Changing an antibody Fv against a lipoyl-binding domain

The target is a lipoyl-binding domain-containing protein, and the sequence used here may be just one domain of it. The site combines strands and loops, with hydrophobic side chains, several prolines and charges of both signs.

Target sequence: MAFEFRFPDVGEGIHEGKIVEWLVKEGDYVETDQPFVKIETDKAVVELPAPKKGYVLKIFFERGATIHVGDVIAVFGEK

Starting antibody: VH: QVQLVQSGAEVKKPGASVKVSCKASGYTSTFYNMHWVRQAPGQGLEWMGYIQMFDGGTKYNEKFKGKATMTSDTSASTAYMELSSLRSDDTAVYYCARDLPYLNYFNYWGQGTTVTVSS VL: DIVMTQSPSTLSASVGDRVTITCKASQSISNKLAWYQQKPGKAPKLLISDASDLESGVPSRFSGSGSGTEFTLTISSLQPDDFATYFCQQSDNGHWTFGQGTKLEIK

Computed backbone of the complex, before any changes:
Amino acid sequence: MAFEFRFPDVGEGIHEGKIVEWLVKEGDYVETDQPFVKIETDKAVVELPAPKKGYVLKIFFERGATIHVGDVIAVFGEK
Amino acid sequence: QVQLVQSGAEVKKPGASVKVSCKASGYTSTFYNMHWVRQAPGQGLEWMGYIQMFDGGTKYNEKFKGKATMTSDTSASTAYMELSSLRSDDTAVYYCARDLPYLNYFNYWGQGTTVTVSS
Amino acid sequence: DIVMTQSPSTLSASVGDRVTITCKASQSISNKLAWYQQKPGKAPKLLISDASDLESGVPSRFSGSGSGTEFTLTISSLQPDDFATYFCQQSDNGHWTFGQGTKLEIK
Repeated sequence: MAFEFRFPDVGEGIHEGKIVEWLVKEGDYVETDQPFVKIETDKAVVELPAPKKGYVLKIFFERGATIHVGDVIAVFGEK
Repeated sequence: QVQLVQSGAEVKKPGASVKVSCKASGYTSTFYNMHWVRQAPGQGLEWMGYIQMFDGGTKYNEKFKGKATMTSDTSASTAYMELSSLRSDDTAVYYCARDLPYLNYFNYWGQGTTVTVSS
Repeated sequence: DIVMTQSPSTLSASVGDRVTITCKASQSISNKLAWYQQKPGKAPKLLISDASDLESGVPSRFSGSGSGTEFTLTISSLQPDDFATYFCQQSDNGHWTFGQGTKLEIK
């Protein structure tokens, strides 16, 4: 089953971030807790861990893109 | 290996305070929140609140506002919870638990810290 | 706050039995429900997330179903290791509330 990853509130009421770097690519397998994307906020660069294991099925934003809390930024699941 | 190791059992008198620690290892603690859950003897589980390990931001269950104070030492990957003005009905096991903020489920738990409040 | 009500409070069963535990939410929580197992003197263990997603390392005899306000945990063939207390937990609405627990005892 596909799991839509939505950009979460990463603290201090942050509503947006910028994609610094994807640590995975479409087709990669990720484990639970594996960092998969670096996000720049006005406070720091944070790494977001994967909430579930699976294949990266889709990535929706490029490096440098601005994303907002609630945006679907990646999809994980079975092949 | 993900581990949450809590400080040892405490025996306190009414009116005292206690501070419980929860040291995280096996993962980068700043990427997660640390929750506190209590369980009174023979009772169910009650969520008390969390601290965001990244920035120290907190959210409390209203029931525990004024009773519990959650803090952290990010460089030591350690969360703390202080209980003030202890009463006998604060006697419980206190757990720390980790979630991923966007899933809100507790997939790792500390071993629990028994706090006993007696005269 | 969303109140989670489990039934039964205590369940007696034998090894090999199929058992079902019910959790009812006071309002719809979509599928935002987890099940935990707790043995005496131990921390709870997450079994199922999002109503039906079995966690890694959890035996396949455990399953969950439901959505909205009514959810079930089923153990298809009870094993000695399964005698414990079970809690449901909702995480909708920015609060985390647990059911009162169901103690599963050997008959």

All structures and outcomes described here are computed, and none has been measured in an experiment. H: and L: mark the antibody's heavy and light chains, while target residues have no prefix. Numbering runs sequentially along each chain.

At the start, H:Tyr102 in CDR-H3 lies against Phe5, Pro8 and Pro51 and hydrogen-bonds to the backbone of Pro49. H:Phe31, H:Tyr32 and H:Leu100 gather around Pro49. Salt bridges join H:Arg98 to Asp33, and both L:Asp50 and L:Asp53 to Lys52, while H:Asp55 sits near the like charge of Glu12. Each mutant is made from the current lead, initially this design, and compared with it.

1. H:Phe31 to Asn, H:Tyr32 to Lys and H:Phe54 to Asn: predicted affinity falls. The first two rings cover Pro49, with the tyrosine also hydrogen-bonding to Asp33, and the third grazes Val10 and Val46. The mutant cannot be placed reliably, but swapping three aromatics for polar side chains plausibly costs hydrophobic contact.

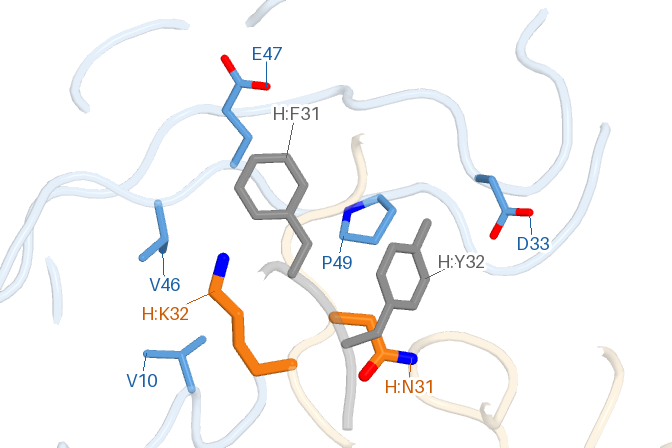
H:Phe31 to Asn and H:Tyr32 to Lys are laid onto the earlier pose, with old side chains gray, new ones orange, and target residues including Asp33, Glu47 and Pro49 blue. Dashes in these pictures mark polar contacts in a single prediction; only those that persist from model to model count as bonds in the text.

2. H:Asn107 to Asp is predicted to be harmful. This CDR-H3 asparagine has no lasting contact with the target, and the mutant's pose is uncertain, so the contacts do not explain the loss.

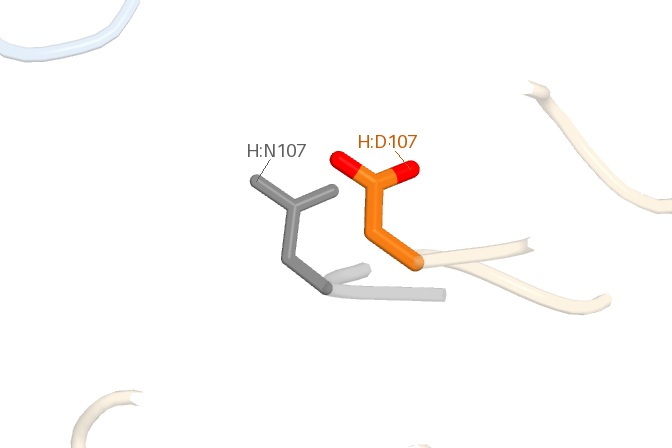
H:Asn107 to Asp, with no target residue near enough to draw.

3. With H:Leu100 to Ser, predicted affinity falls. Leucine rests on Pro49, whose ring offers a nonpolar surface. A small, polar serine probably covers it less well, though there is no dependable pose to confirm this.

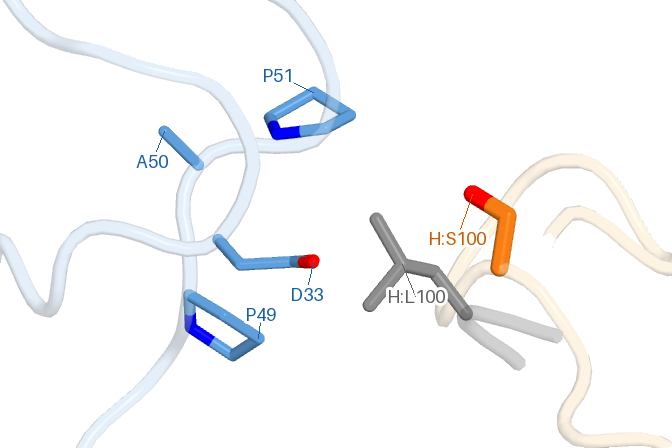
H:Leu100 to Ser beside Asp33, Pro49, Ala50 and Pro51.

4. Together, H:Phe31 to Trp, H:Tyr108 to Pro and L:Ser56 to Gly are predicted to be harmful. The phenylalanine contacts Glu47 and Pro49, while the other two only brush Asp33 and Lys53, respectively. The new contacts are unresolved. Tryptophan may be too bulky, or proline may distort the base of CDR-H3.

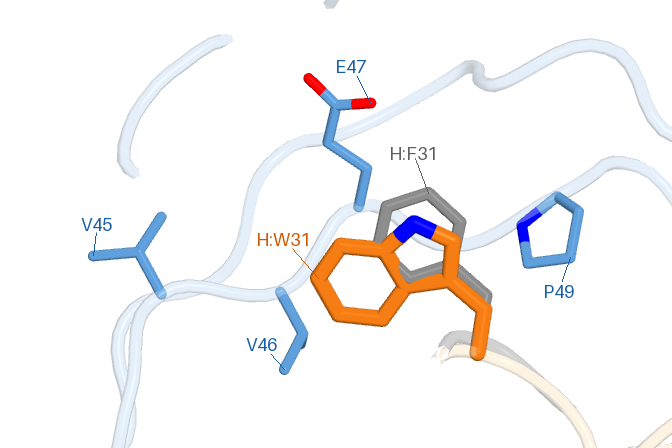
H:Phe31 to Trp near Val45, Val46, Glu47 and Pro49.

5. H:Tyr32 to Lys, H:Arg98 to Gly, H:Tyr102 to Phe and H:Tyr108 to Gly: predicted affinity falls. No clear pose emerges. Three of the replaced residues touch Asp33, so losing those interactions, including the salt bridge, is a plausible cause. The change at H:102 cannot be judged separately.

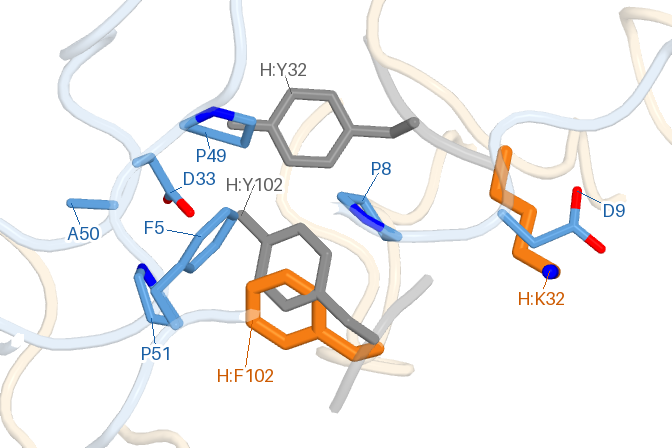
H:Tyr102 to Phe and H:Tyr32 to Lys with Phe5, Pro8, Asp33 and Pro49.

6. Combining H:Tyr102 to Arg, H:Tyr108 to Arg, L:Asp50 to Arg and L:Asp53 to Gly is predicted to be harmful. Lys52 loses both acidic partners in CDR-L2, and a charged side chain replaces the ring beside Phe5 and Pro8. Either could hurt, although the mutant's placement is unreliable. The starting design remains the current lead.

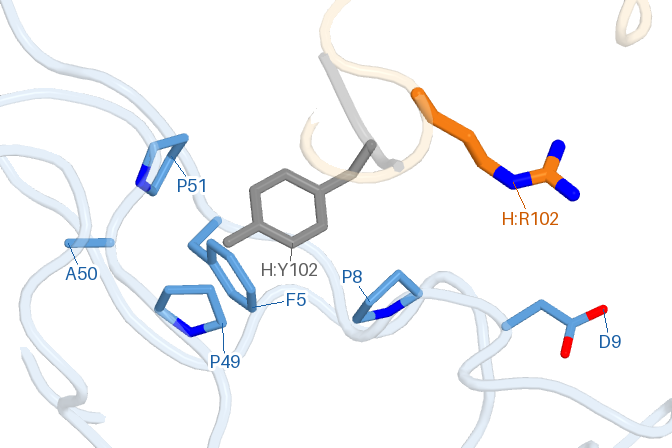
H:Tyr102 to Arg, laid onto the earlier pose, near Phe5, Pro8, Pro49 and Pro51.

7. With H:Phe31 to Leu, H:Tyr32 to Val and H:Tyr102 to Phe, predicted affinity rises, and this mutant becomes the current lead. H:Leu31 keeps Pro49 and exchanges Glu47 for Val10, Val46 and Leu48. H:Val32 makes no stable contact. H:Phe102 lies against Phe5, Pro8 and Pro49, without the former hydrogen bond. Broader hydrophobic contact may outweigh the lost polar bonds, but no single change can claim the gain.

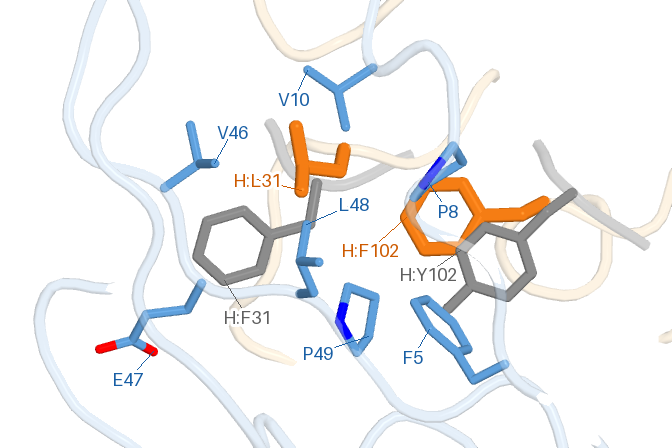
H:Tyr102 to Phe and H:Phe31 to Leu among Phe5, Pro8, Val10, Val46, Leu48 and Pro49.

8. The reversal H:Leu31 to Phe is predicted to be harmful. Leucine reaches Val10, Val46, Leu48 and Pro49, whereas the mutant has no well-defined pose. Leucine therefore seems the better fit in this particular set of loops.

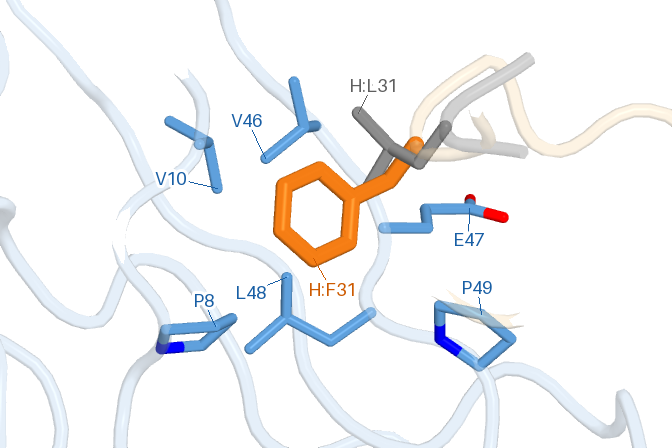
H:Leu31 to Phe beside Val10, Val46, Leu48 and Pro49.

9. H:Ser29 to Lys, H:Pro101 to Leu, H:Phe102 to Leu and H:Tyr108 to Lys: predicted affinity falls. In the current lead, the first three all touch Pro49, and H:Pro101 extends to Ala50 and Pro51. Disturbing this cluster may be responsible, but the new arrangement is too uncertain to tell.

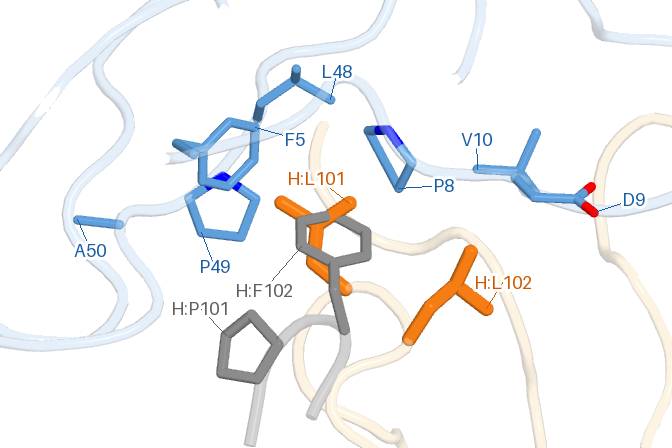
H:Pro101 to Leu and H:Phe102 to Leu near Phe5, Pro8, Pro49 and Ala50.

10. L:Trp96 to Thr is predicted to be helpful and is carried forward. Neither side chain at this CDR-L3 position holds a contact with the target, and H:Leu31 loses Val10. The contacts leave the gain unexplained, so the effect may be indirect.

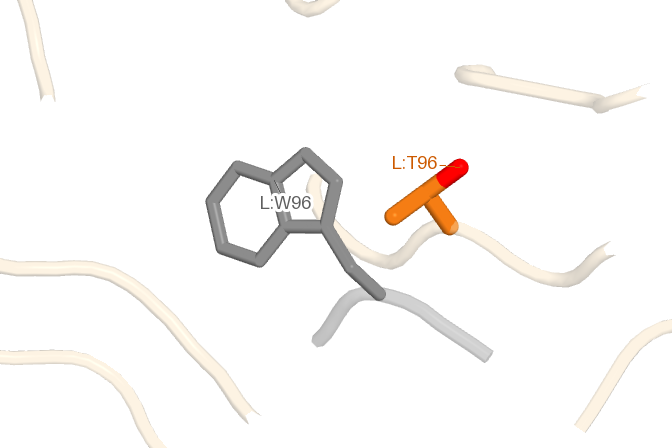
L:Trp96 to Thr, with no target residue within drawing range.

11. After H:Leu31 to Phe, H:Val32 to Tyr, H:Asp55 to Ser and L:Asn93 to Leu, predicted affinity rises, and all four are kept. The pose shifts. H:Phe31 meets Val46 and Glu47, H:Tyr32 regains Pro49 and its hydrogen bond to Asp33, and L:Leu93 has no persistent contact. H:Gln52 picks up Val10, while some contacts lapse, including a hydrogen bond from L:Ser56 to Lys53. Serine at H:55 removes a negative charge beside Glu12, which may relieve repulsion. Phenylalanine at H:31, unfavorable alone in mutant 8, may be either accommodated or outweighed here.

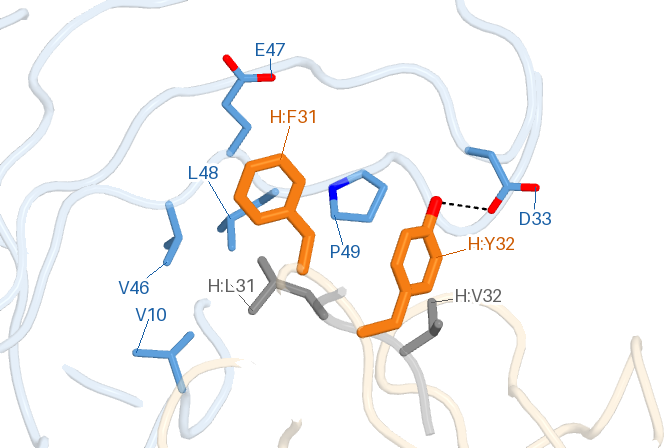
H:Leu31 to Phe and H:Val32 to Tyr with Asp33, Val46, Glu47 and Pro49.

12. H:Phe102 to Met makes predicted affinity fall sharply. Methionine keeps Phe5 and Pro8 and adds Arg6, but gives up Leu48 and Pro49. In this setting, the flexible chain apparently fails to span the hydrophobic patch as the ring does.

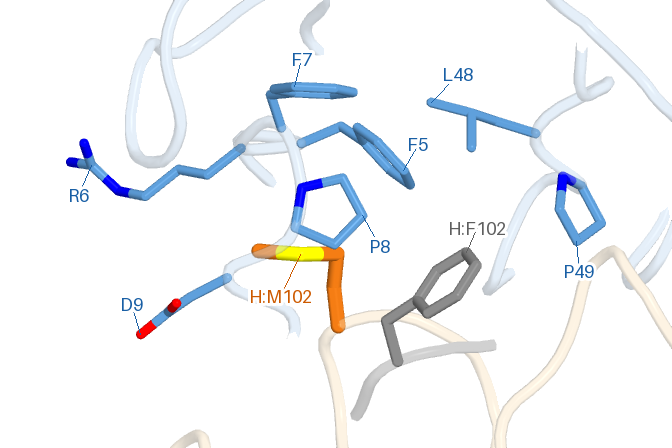
H:Phe102 to Met among Phe5, Arg6, Pro8, Leu48 and Pro49.

13. H:Asn33 to Gln, H:Asp99 to Met and H:Phe102 to Met are jointly predicted to be helpful, and they enter the current lead. The pose moves, and H:Met102 now reaches Phe5, Pro8, Leu48 and Pro51. H:Tyr27 gains Asp33 and Pro49, and H:Ser29 hydrogen-bonds to the Glu47 backbone. Meanwhile H:Phe31 loses Glu47, and H:Tyr32 loses Pro49 and its bond to Asp33. Neither H:33 nor H:99 steadily touches the target before or after, yet comparison with mutant 12 shows that one or both make the difference, perhaps by reshaping the loops.

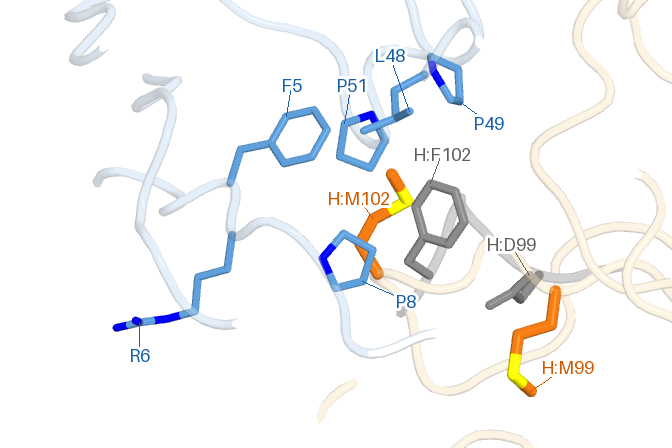
H:Phe102 to Met and H:Asp99 to Met with Phe5, Pro8, Leu48 and Pro51.

14. H:Pro101 to Phe is predicted to be very harmful. Both residues contact Pro8 and Val10, but H:Met102 loses Pro8 and L:Leu93 loses a contact with Asp9, while H:Val2 gains Asp33. The compact, rigid proline may help hold its neighbors in place.

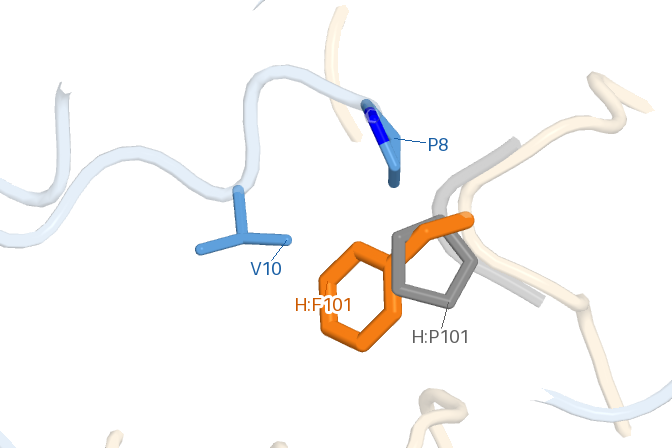
H:Pro101 to Phe beside Pro8 and Val10.

15. L:Asp92 to Asn is predicted to be harmless, but offers no clear gain and is not kept. Neither residue engages the target, which fits the indifference to this CDR-L3 charge.

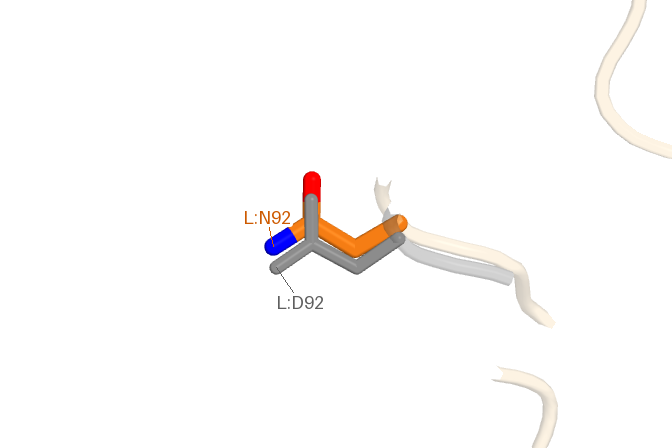
L:Asp92 to Asn, with no target residue close enough to show.

16. L:Lys32 to Glu leaves predicted affinity about the same, so the current lead stands. Neither charge at this CDR-L1 position makes a lasting target contact. Elsewhere, H:Phe31 gains Pro49 and H:Ser29 loses its packing against Glu47, effects that may cancel.

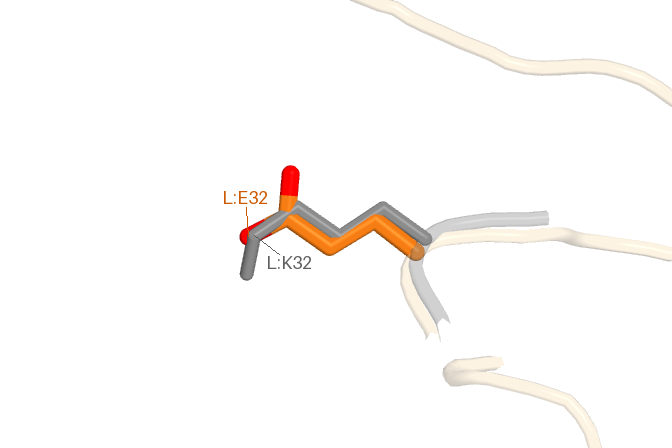
L:Lys32 to Glu, with no target residue in drawing range.

The best design overall is mutant 13, whose predicted affinity is far above that of the start. Its net changes are H:Asn33 to Gln, H:Asp55 to Ser, H:Asp99 to Met, H:Tyr102 to Met, L:Asn93 to Leu and L:Trp96 to Thr.

Final sequence: VH: QVQLVQSGAEVKKPGASVKVSCKASGYTSTFYQMHWVRQAPGQGLEWMGYIQMFSGGTKYNEKFKGKATMTSDTSASTAYMELSSLRSDDTAVYYCARMLPMLNYFNYWGQGTTVTVSS VL: DIVMTQSPSTLSASVGDRVTITCKASQSISNKLAWYQQKPGKAPKLLISDASDLESGVPSRFSGSGSGTEFTLTISSLQPDDFATYFCQQSDLGHTTFGQGTKLEIK

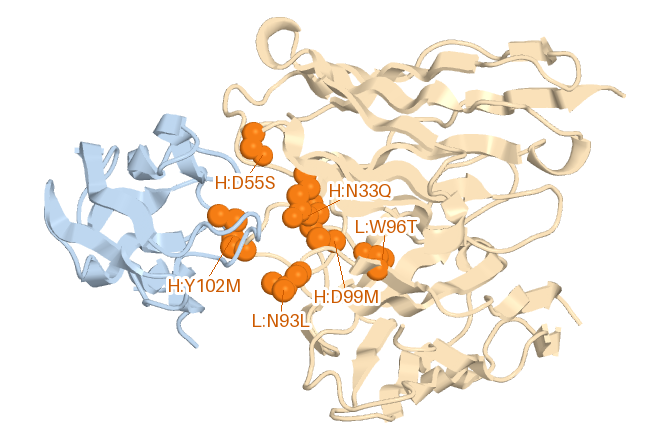
The whole final complex, with the target pale blue, the antibody pale orange, and side chains that differ from the start as orange spheres.

The predictions favor a binder that covers this target's hydrophobic surface with well-fitted nonpolar side chains. In the confidently modelled final interface, H:Leu100, H:Pro101, H:Met102 and H:Leu103 together cover Phe5, Pro8, Val10, Leu48, Pro49 and Pro51, while H:Phe31 and H:Phe54 extend the coverage to Val46 and Ile14. The choice of leucine or phenylalanine at H:31, and of phenylalanine or methionine at H:102, has to be judged with the surrounding residues. Methionine is favored only alongside the H:Gln33 and H:Met99 pair, which, like L:Thr96, helps without steady target contact.

Around this patch, the favored design complements the target's charges. H:Arg98 and H:Tyr108 engage Asp33, L:Asp53 pairs with Lys52, and neutral H:Gln52 and H:Ser55 hydrogen-bond to Glu12. The predictions argue against serine at H:100, phenylalanine at H:101 and aspartate at H:107. Less directly, since the evidence comes from combined changes, they also discourage replacing interface aromatics with charged residues, removing the partners of Asp33 or Lys52, and leaving an acid beside Glu12.